The target was a YqcC-like domain-containing protein from Succinivibrionaceae. Its binding site combined loops and helices, both presenting acidic side chains among hydrophobic ones.

Target sequence: MHDINKISAILDEIEHELQALEHWGGEKKRPRAQAFLSTAPFCIDTMEFHQWLEYVLVAKMRQMIKEGKPLPSKMLLHTAAQEYWRGNWAKYRKLIGVLRKLDECFK

The binder was a nanobody (VHH), with this starting sequence: QLQLVESGGGLVQAGGSLRLSCTASGSARLMGWFRQGPGKEREFVAVIFVGSGLKYYVDSVKGRFTISRDNAKNTLYLQMNSLKSEDTAVYYCAAAPEGRTNLDYWGKGTRVTVSS

Predicted starting complex, target first:
Amino acid sequence: MHDINKISAILDEIEHELQALEHWGGEKKRPRAQAFLSTAPFCIDTMEFHQWLEYVLVAKMRQMIKEGKPLPSKMLLHTAAQEYWRGNWAKYRKLIGVLRKLDECFK
Amino acid sequence: QLQLVESGGGLVQAGGSLRLSCTASGSARLMGWFRQGPGKEREFVAVIFVGSGLKYYVDSVKGRFTISRDNAKNTLYLQMNSLKSEDTAVYYCAAAPEGRTNLDYWGKGTRVTVSS
Repeated sequence: MHDINKISAILDEIEHELQALEHWGGEKKRPRAQAFLSTAPFCIDTMEFHQWLEYVLVAKMRQMIKEGKPLPSKMLLHTAAQEYWRGNWAKYRKLIGVLRKLDECFK
Repeated sequence: QLQLVESGGGLVQAGGSLRLSCTASGSARLMGWFRQGPGKEREFVAVIFVGSGLKYYVDSVKGRFTISRDNAKNTLYLQMNSLKSEDTAVYYCAAAPEGRTNLDYWGKGTRVTVSS
């Protein structure tokens, strides 16, 4: 059983870090509906990784928590984040750390 | 402006093999292969992160296809083994340049036809 209060707090941390990086787009910057039909991991062909975090990961997790639905049994975001921001770790260090905290909730 | 040139497509018998290549004109953070079969939407095939070599594949090609990259030649490969008629498609190379995290640049494609 997952600690939904801890997970919700971590989702808030992700939003905060994306805002601090000027990556949080809100409704104004939401990708077109077609972008969400991607068959690629992280919608890599249709959006940036920070957009996938905002509009897919955070949005879906918050909706599942709100509806009382079962959360995923595994989460492996930390490795992908390290790869996406390799060479730029100083800028993204806090966000990568928060994503590791999220993964650890689903071990 | 990143330019991508695919090669290696052709006609091959079912069960056969083919190797696709894609040469990039500049540095990329990640590169991948997509395909579009007759009357179908474009679908993901494989992607590789250039730095670490971390790879992802669509389930239908796992164990049959291998994505790889020669960093010295700035060239992406797709080794396709045990080909099936369902693999018939135009194969597209795609890339994200340095500083980007989505695949914005696309080649014109190379046609693969698998005959029974």

Residues were numbered sequentially along each chain, not by an antibody scheme. All structures and binding effects were computed, and only experiments could confirm them. Each trial was compared with the parent, the best design up to that point.

Trial 1 put isoleucine in place of Ser52, which hydrogen-bonded to Glu83 on a target helix. The mutant outperformed the parent in silico and was carried forward. Ile52 lay against Glu83, the backbones of binder residues 51 and 52 both bonded to that glutamate, and binder Leu54 reached target Ala80. Added packing and backbone bonds probably outweighed the lost hydroxyl.

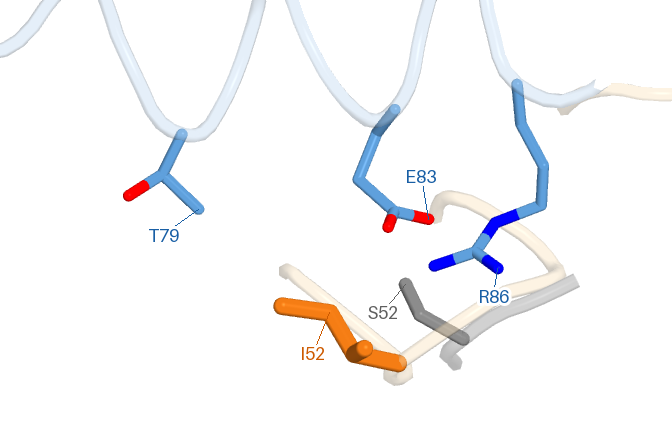
Isoleucine (orange) in place of Ser52 (gray), with target Thr79, Glu83 and Arg86 in blue. These views use one predicted model apiece and draw its polar contacts as dashes; the text counts only contacts that most of the models share.

Trial 2 tested tyrosine in place of binder Phe49, which rested on target Glu83 and Tyr84. The calculation strongly disfavored it. Tyrosine kept both contacts and hydrogen-bonded to Tyr84, but binder Leu54 lost target Ala80. Accommodating a hydroxyl here may have cost more than its bond returned.

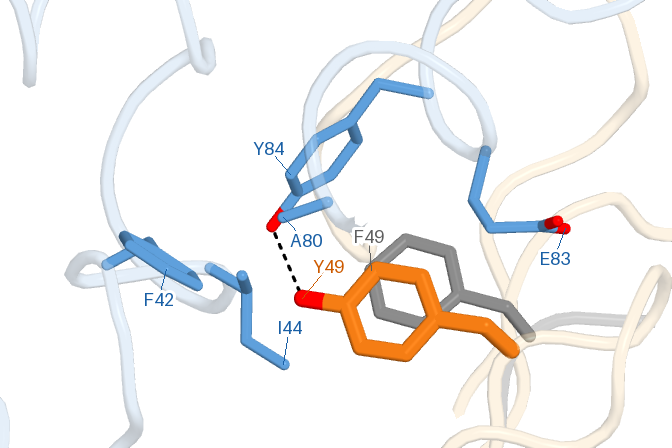
Tyrosine in place of binder Phe49, with target Ile44, Glu83 and Tyr84.

Trial 3 introduced isoleucine in place of Leu103, which met target loop residue Ile44 through packing and a bond between backbones. This mutation was favored and joined the parent. Ile103 preserved both interactions and also touched target Asp45, while binder Asp104 no longer sat near the like charge of target Glu48. A closer fit and less repulsion may both have helped.

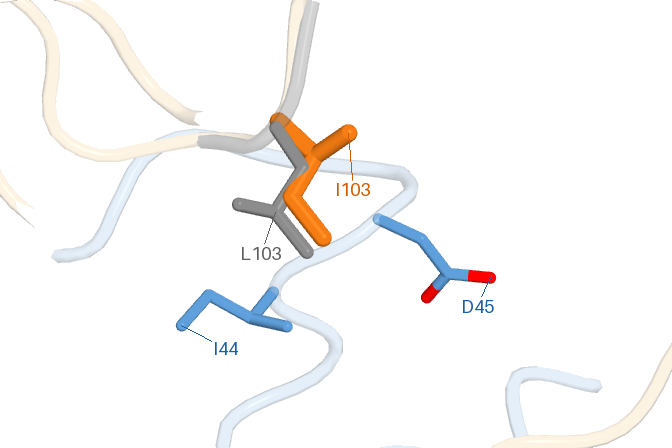
Isoleucine in place of Leu103, with target Ile44 and Asp45.

Trial 4 put phenylalanine in place of Ile52, the partner of target Glu83. The calculation showed no clear preference, so isoleucine stayed. The ring reached target Trp89, and binder Gly53 and Leu54 added backbone bonds to Glu83, yet these extra contacts brought no evident benefit.

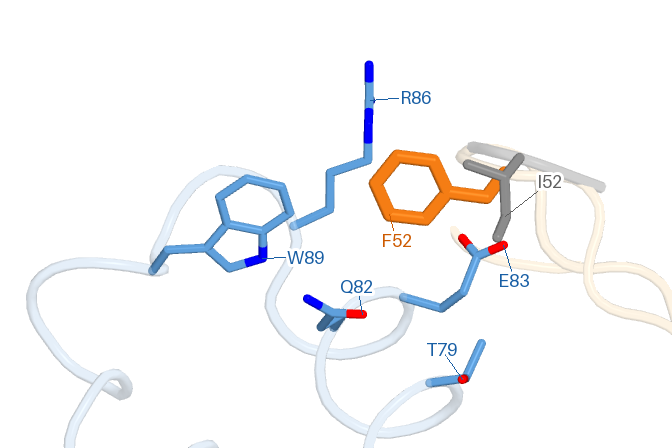
Phenylalanine in place of Ile52, with target Glu83, Arg86 and Trp89.

In trial 5, lysine stood in place of Gly51, whose backbone bonded to target Glu83. It underperformed by a wide margin in silico. Lys51 lay against target Arg86, and binder positions 51 and 52 both lost their backbone bonds to Glu83. A side chain here probably disturbed the local backbone, besides bringing positive charges together.

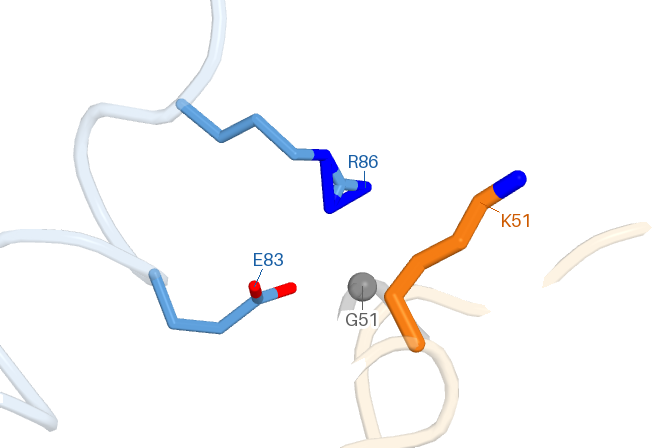
Lysine in place of Gly51, with target Glu83 and Arg86.

Trial 6 tested serine in place of Asp104, which by then had no persistent target contact. The result was level with the parent, which was retained. Serine made no lasting contact either, suggesting that the charge here mattered little.

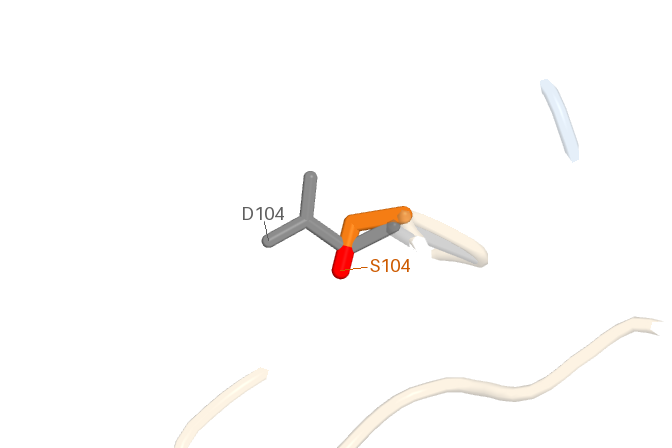
Serine in place of Asp104, with no target residue near enough to show.

Trial 7 put phenylalanine in place of Leu54, which spanned target Thr79, Ala80 and Glu83. The mutation was disfavored. Only the Thr79 contact survived, so the flat ring apparently followed the helix surface less well than leucine.

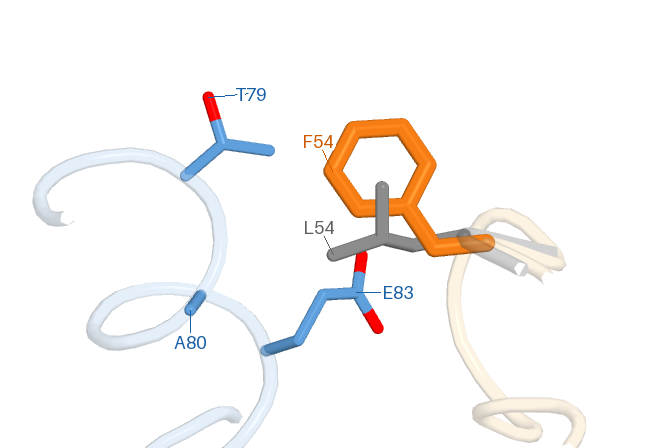
Phenylalanine in place of Leu54, with target Thr79, Ala80 and Glu83.

Trial 8 combined valine in place of Leu30 with isoleucine in place of Thr101. Both original residues touched target Tyr84, and Thr101 also hydrogen-bonded to target Glu48 and the backbone of target Phe49. The pair greatly underperformed in silico. Val30 shifted to target Ile44, Ile101 kept only Tyr84, and binder Arg100 lost its salt bridge to Glu48. The lost polar network was a likely cause, although neither mutation was tested alone.

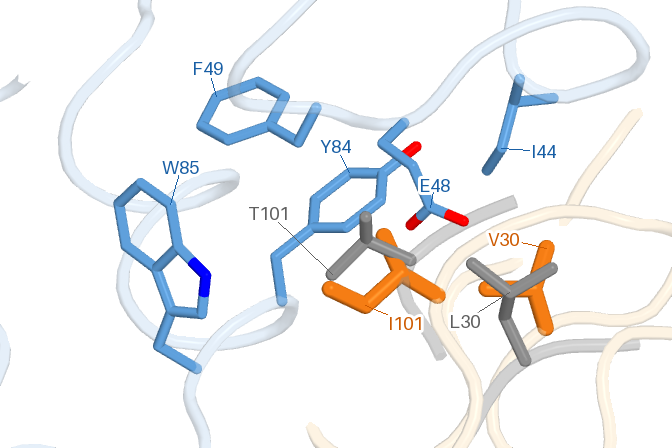
Isoleucine in place of Thr101 and valine in place of Leu30, with target Ile44, Glu48, Phe49 and Tyr84.

Trial 9 examined phenylalanine in place of Leu30, beside target Tyr84. It performed about as well as the parent and was not kept. The ring touched both Ile44 and Tyr84 of the target, a gain perhaps offset by the loss of binder Thr101's backbone bond to target Glu48.

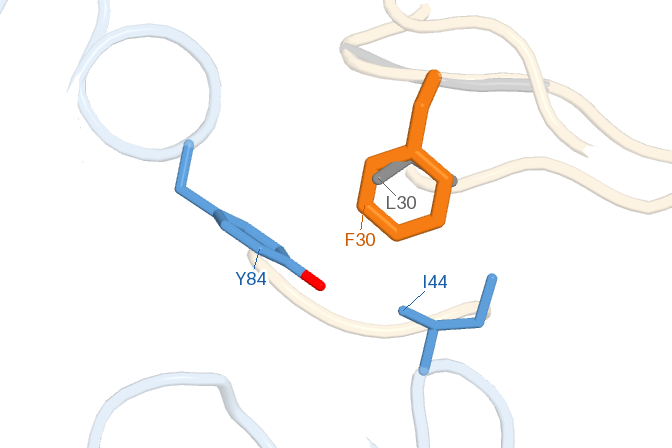
Phenylalanine in place of Leu30, with target Ile44 and Tyr84.

Trial 10 put valine in place of Tyr56, which covered Pro41 and Phe42 in the target loop. The calculation heavily disfavored the change. Valine reached only Pro41, and binder Leu54 lost target Thr79 and Ala80. The large ring therefore seemed to support packing against both loop and helix.

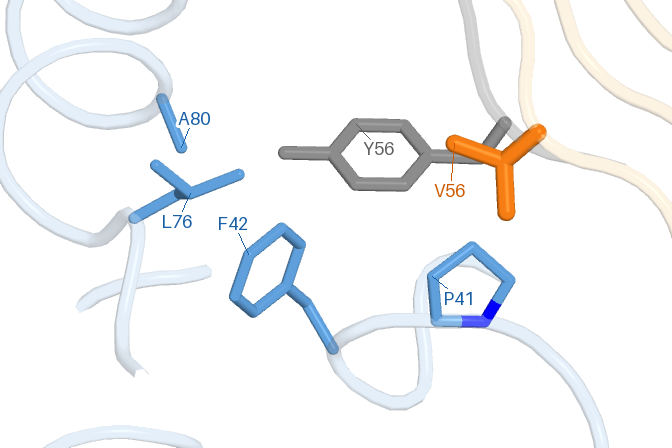
Valine in place of Tyr56, with target Pro41 and Phe42.

Trial 11 paired threonine in place of Ala28, which had no stable target contact, with arginine in place of Asn102, which touched target Met47 and Glu48. The pair outperformed the parent in silico, and both mutations were carried forward. Thr28 remained unengaged, whereas Arg102 stretched along target Asp45, Thr46, Met47 and Glu48. A long, positive side chain plausibly suited this acidic stretch, though its contribution was not isolated.

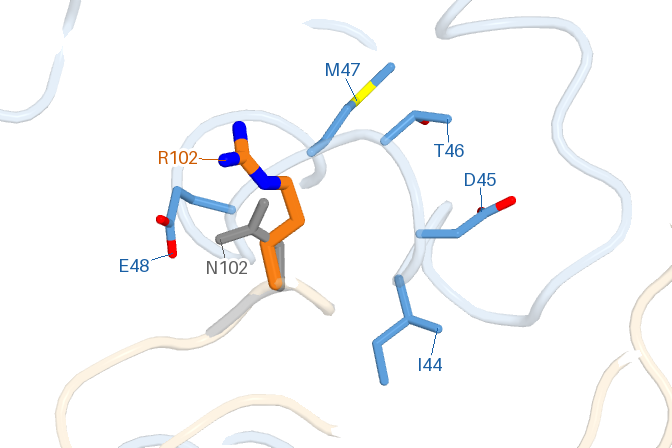
Arginine in place of Asn102, with target Asp45, Thr46, Met47 and Glu48.

Trial 12 introduced tyrosine in place of Gly53, which only grazed target Glu83. The prediction was essentially unchanged, and glycine stayed. The ring found no consistent partner and probably faced solvent.

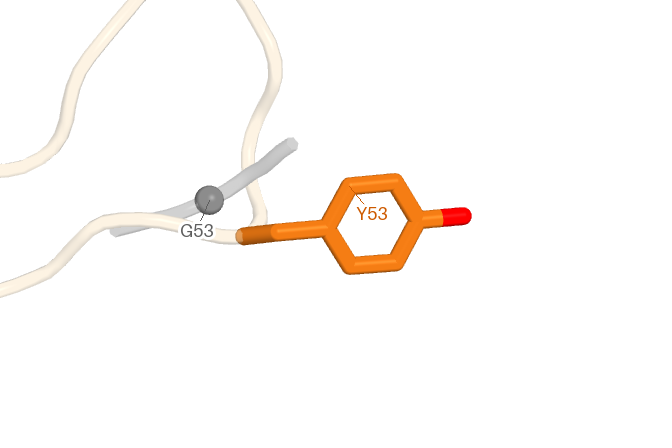
Tyrosine in place of Gly53, with no target residue close enough to appear.

Trial 13 put asparagine in place of Gly51 and tryptophan in place of Thr101. The glycine had bonded to target Glu83, and the threonine to target Glu48 and Phe49. This combination was strongly disfavored. Asn51 bonded to Glu83 through its side chain instead of its backbone, Trp101 lay on target Glu48 and Tyr84 without hydrogen bonds, and binder Arg29 lost target Arg86. Added bulk apparently could not replace the original bonds, but either mutation could have been responsible.

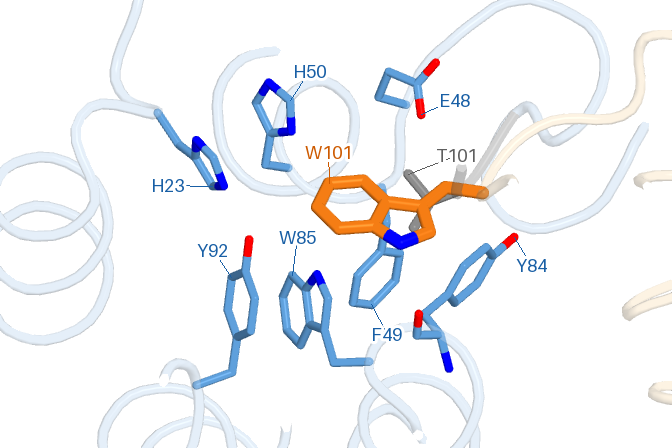
Tryptophan in place of Thr101, with target Glu48, Phe49 and Tyr84.

Trial 14 tested glutamine in place of Leu30, the neighbor of target Tyr84. The two designs were comparable in silico, so leucine remained. Gln30 touched target Ile44 and Tyr84, while binder Arg29 and Ile103 lost some packing. The position seemed to tolerate polar as well as aromatic side chains.

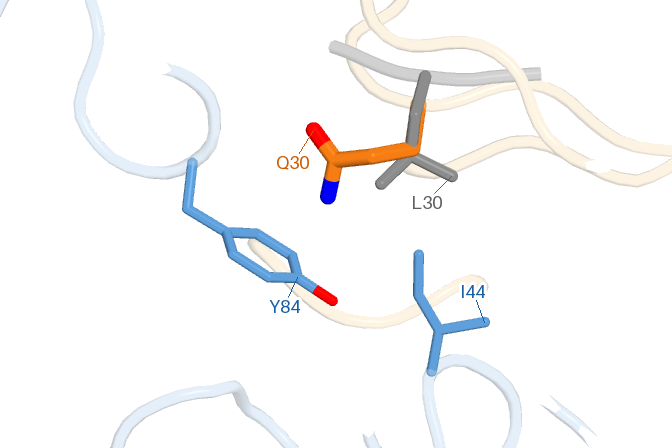
Glutamine in place of Leu30, with target Ile44 and Tyr84.

Trial 15 combined valine in place of Leu30, on target Tyr84, with phenylalanine in place of Thr101, which bonded to target Glu48 and Phe49. The design markedly underperformed the parent in silico. Val30 again moved to target Ile44, and Phe101 contacted target Ile44, Phe49 and Tyr84 but formed no hydrogen bonds. Every replacement of Thr101 had lost those bonds and fared much worse, which suggested that they mattered, although each came with a second mutation.

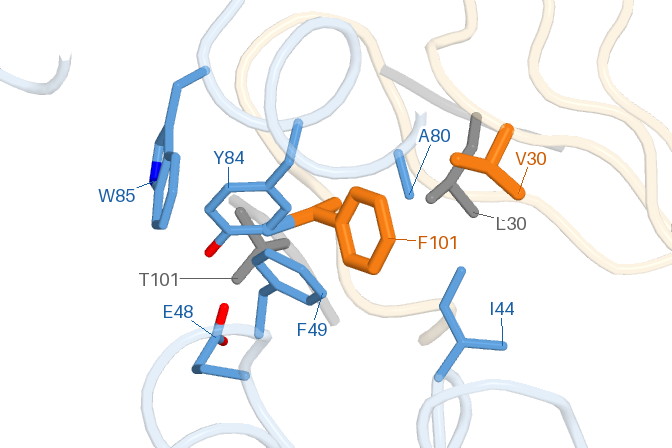
Phenylalanine in place of Thr101 and valine in place of Leu30, with target Ile44, Glu48, Phe49 and Tyr84.

Trial 16 put tyrosine in place of Arg29, which lay against target Tyr84 and Arg86 and bonded to both their backbones. The calculation disfavored it. Tyrosine kept only the packing with Tyr84 and the bond to Arg86, probably because a rigid ring with one hydroxyl could not match arginine's flexibility and multiple donors.

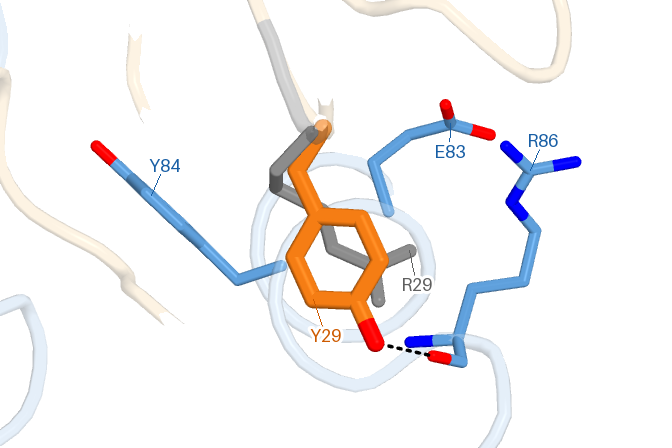
Tyrosine in place of Arg29, with target Glu83, Tyr84 and Arg86.

The best design came from trial 11 and carried Thr28, Ile52, Arg102 and Ile103. It far outperformed the starting nanobody in silico, and its interface was predicted with confidence.

Final sequence: QLQLVESGGGLVQAGGSLRLSCTASGSTRLMGWFRQGPGKEREFVAVIFVGIGLKYYVDSVKGRFTISRDNAKNTLYLQMNSLKSEDTAVYYCAAAPEGRTRIDYWGKGTRVTVSS

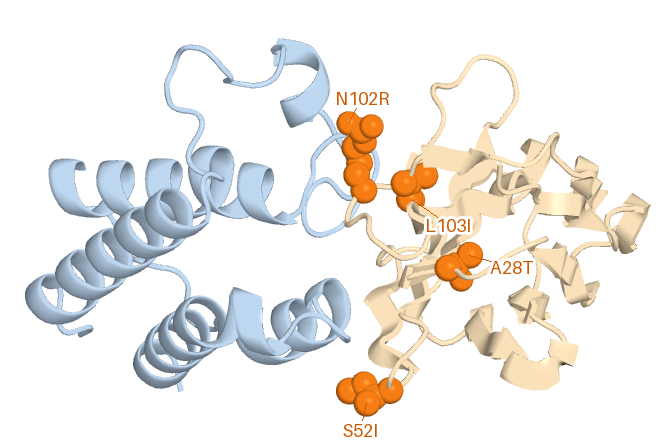
The final complex, with the target in pale blue, the binder in pale orange and the mutated side chains as orange spheres.

Overall, the predictions favored a binder that held both the target's acidic loop and the helix bearing Glu83 and Tyr84. Along the loop, this meant a large aromatic at binder position 56, a salt-bridging arginine at 100, a small hydrogen-bonding threonine at 101, probably arginine at 102, and isoleucine at 103. Against the helix, they favored arginine at 29, phenylalanine at 49, glycine at 51, a hydrophobic residue at 52 and leucine at 54. The single changes tried at 30, 53 and 104 made little difference. The calculation argued against adding a hydroxyl at 49, a side chain at 51 or a ring at 29 or 54, against shrinking 56 and, less certainly, against trading the hydrogen bonds at 101 for hydrophobic bulk.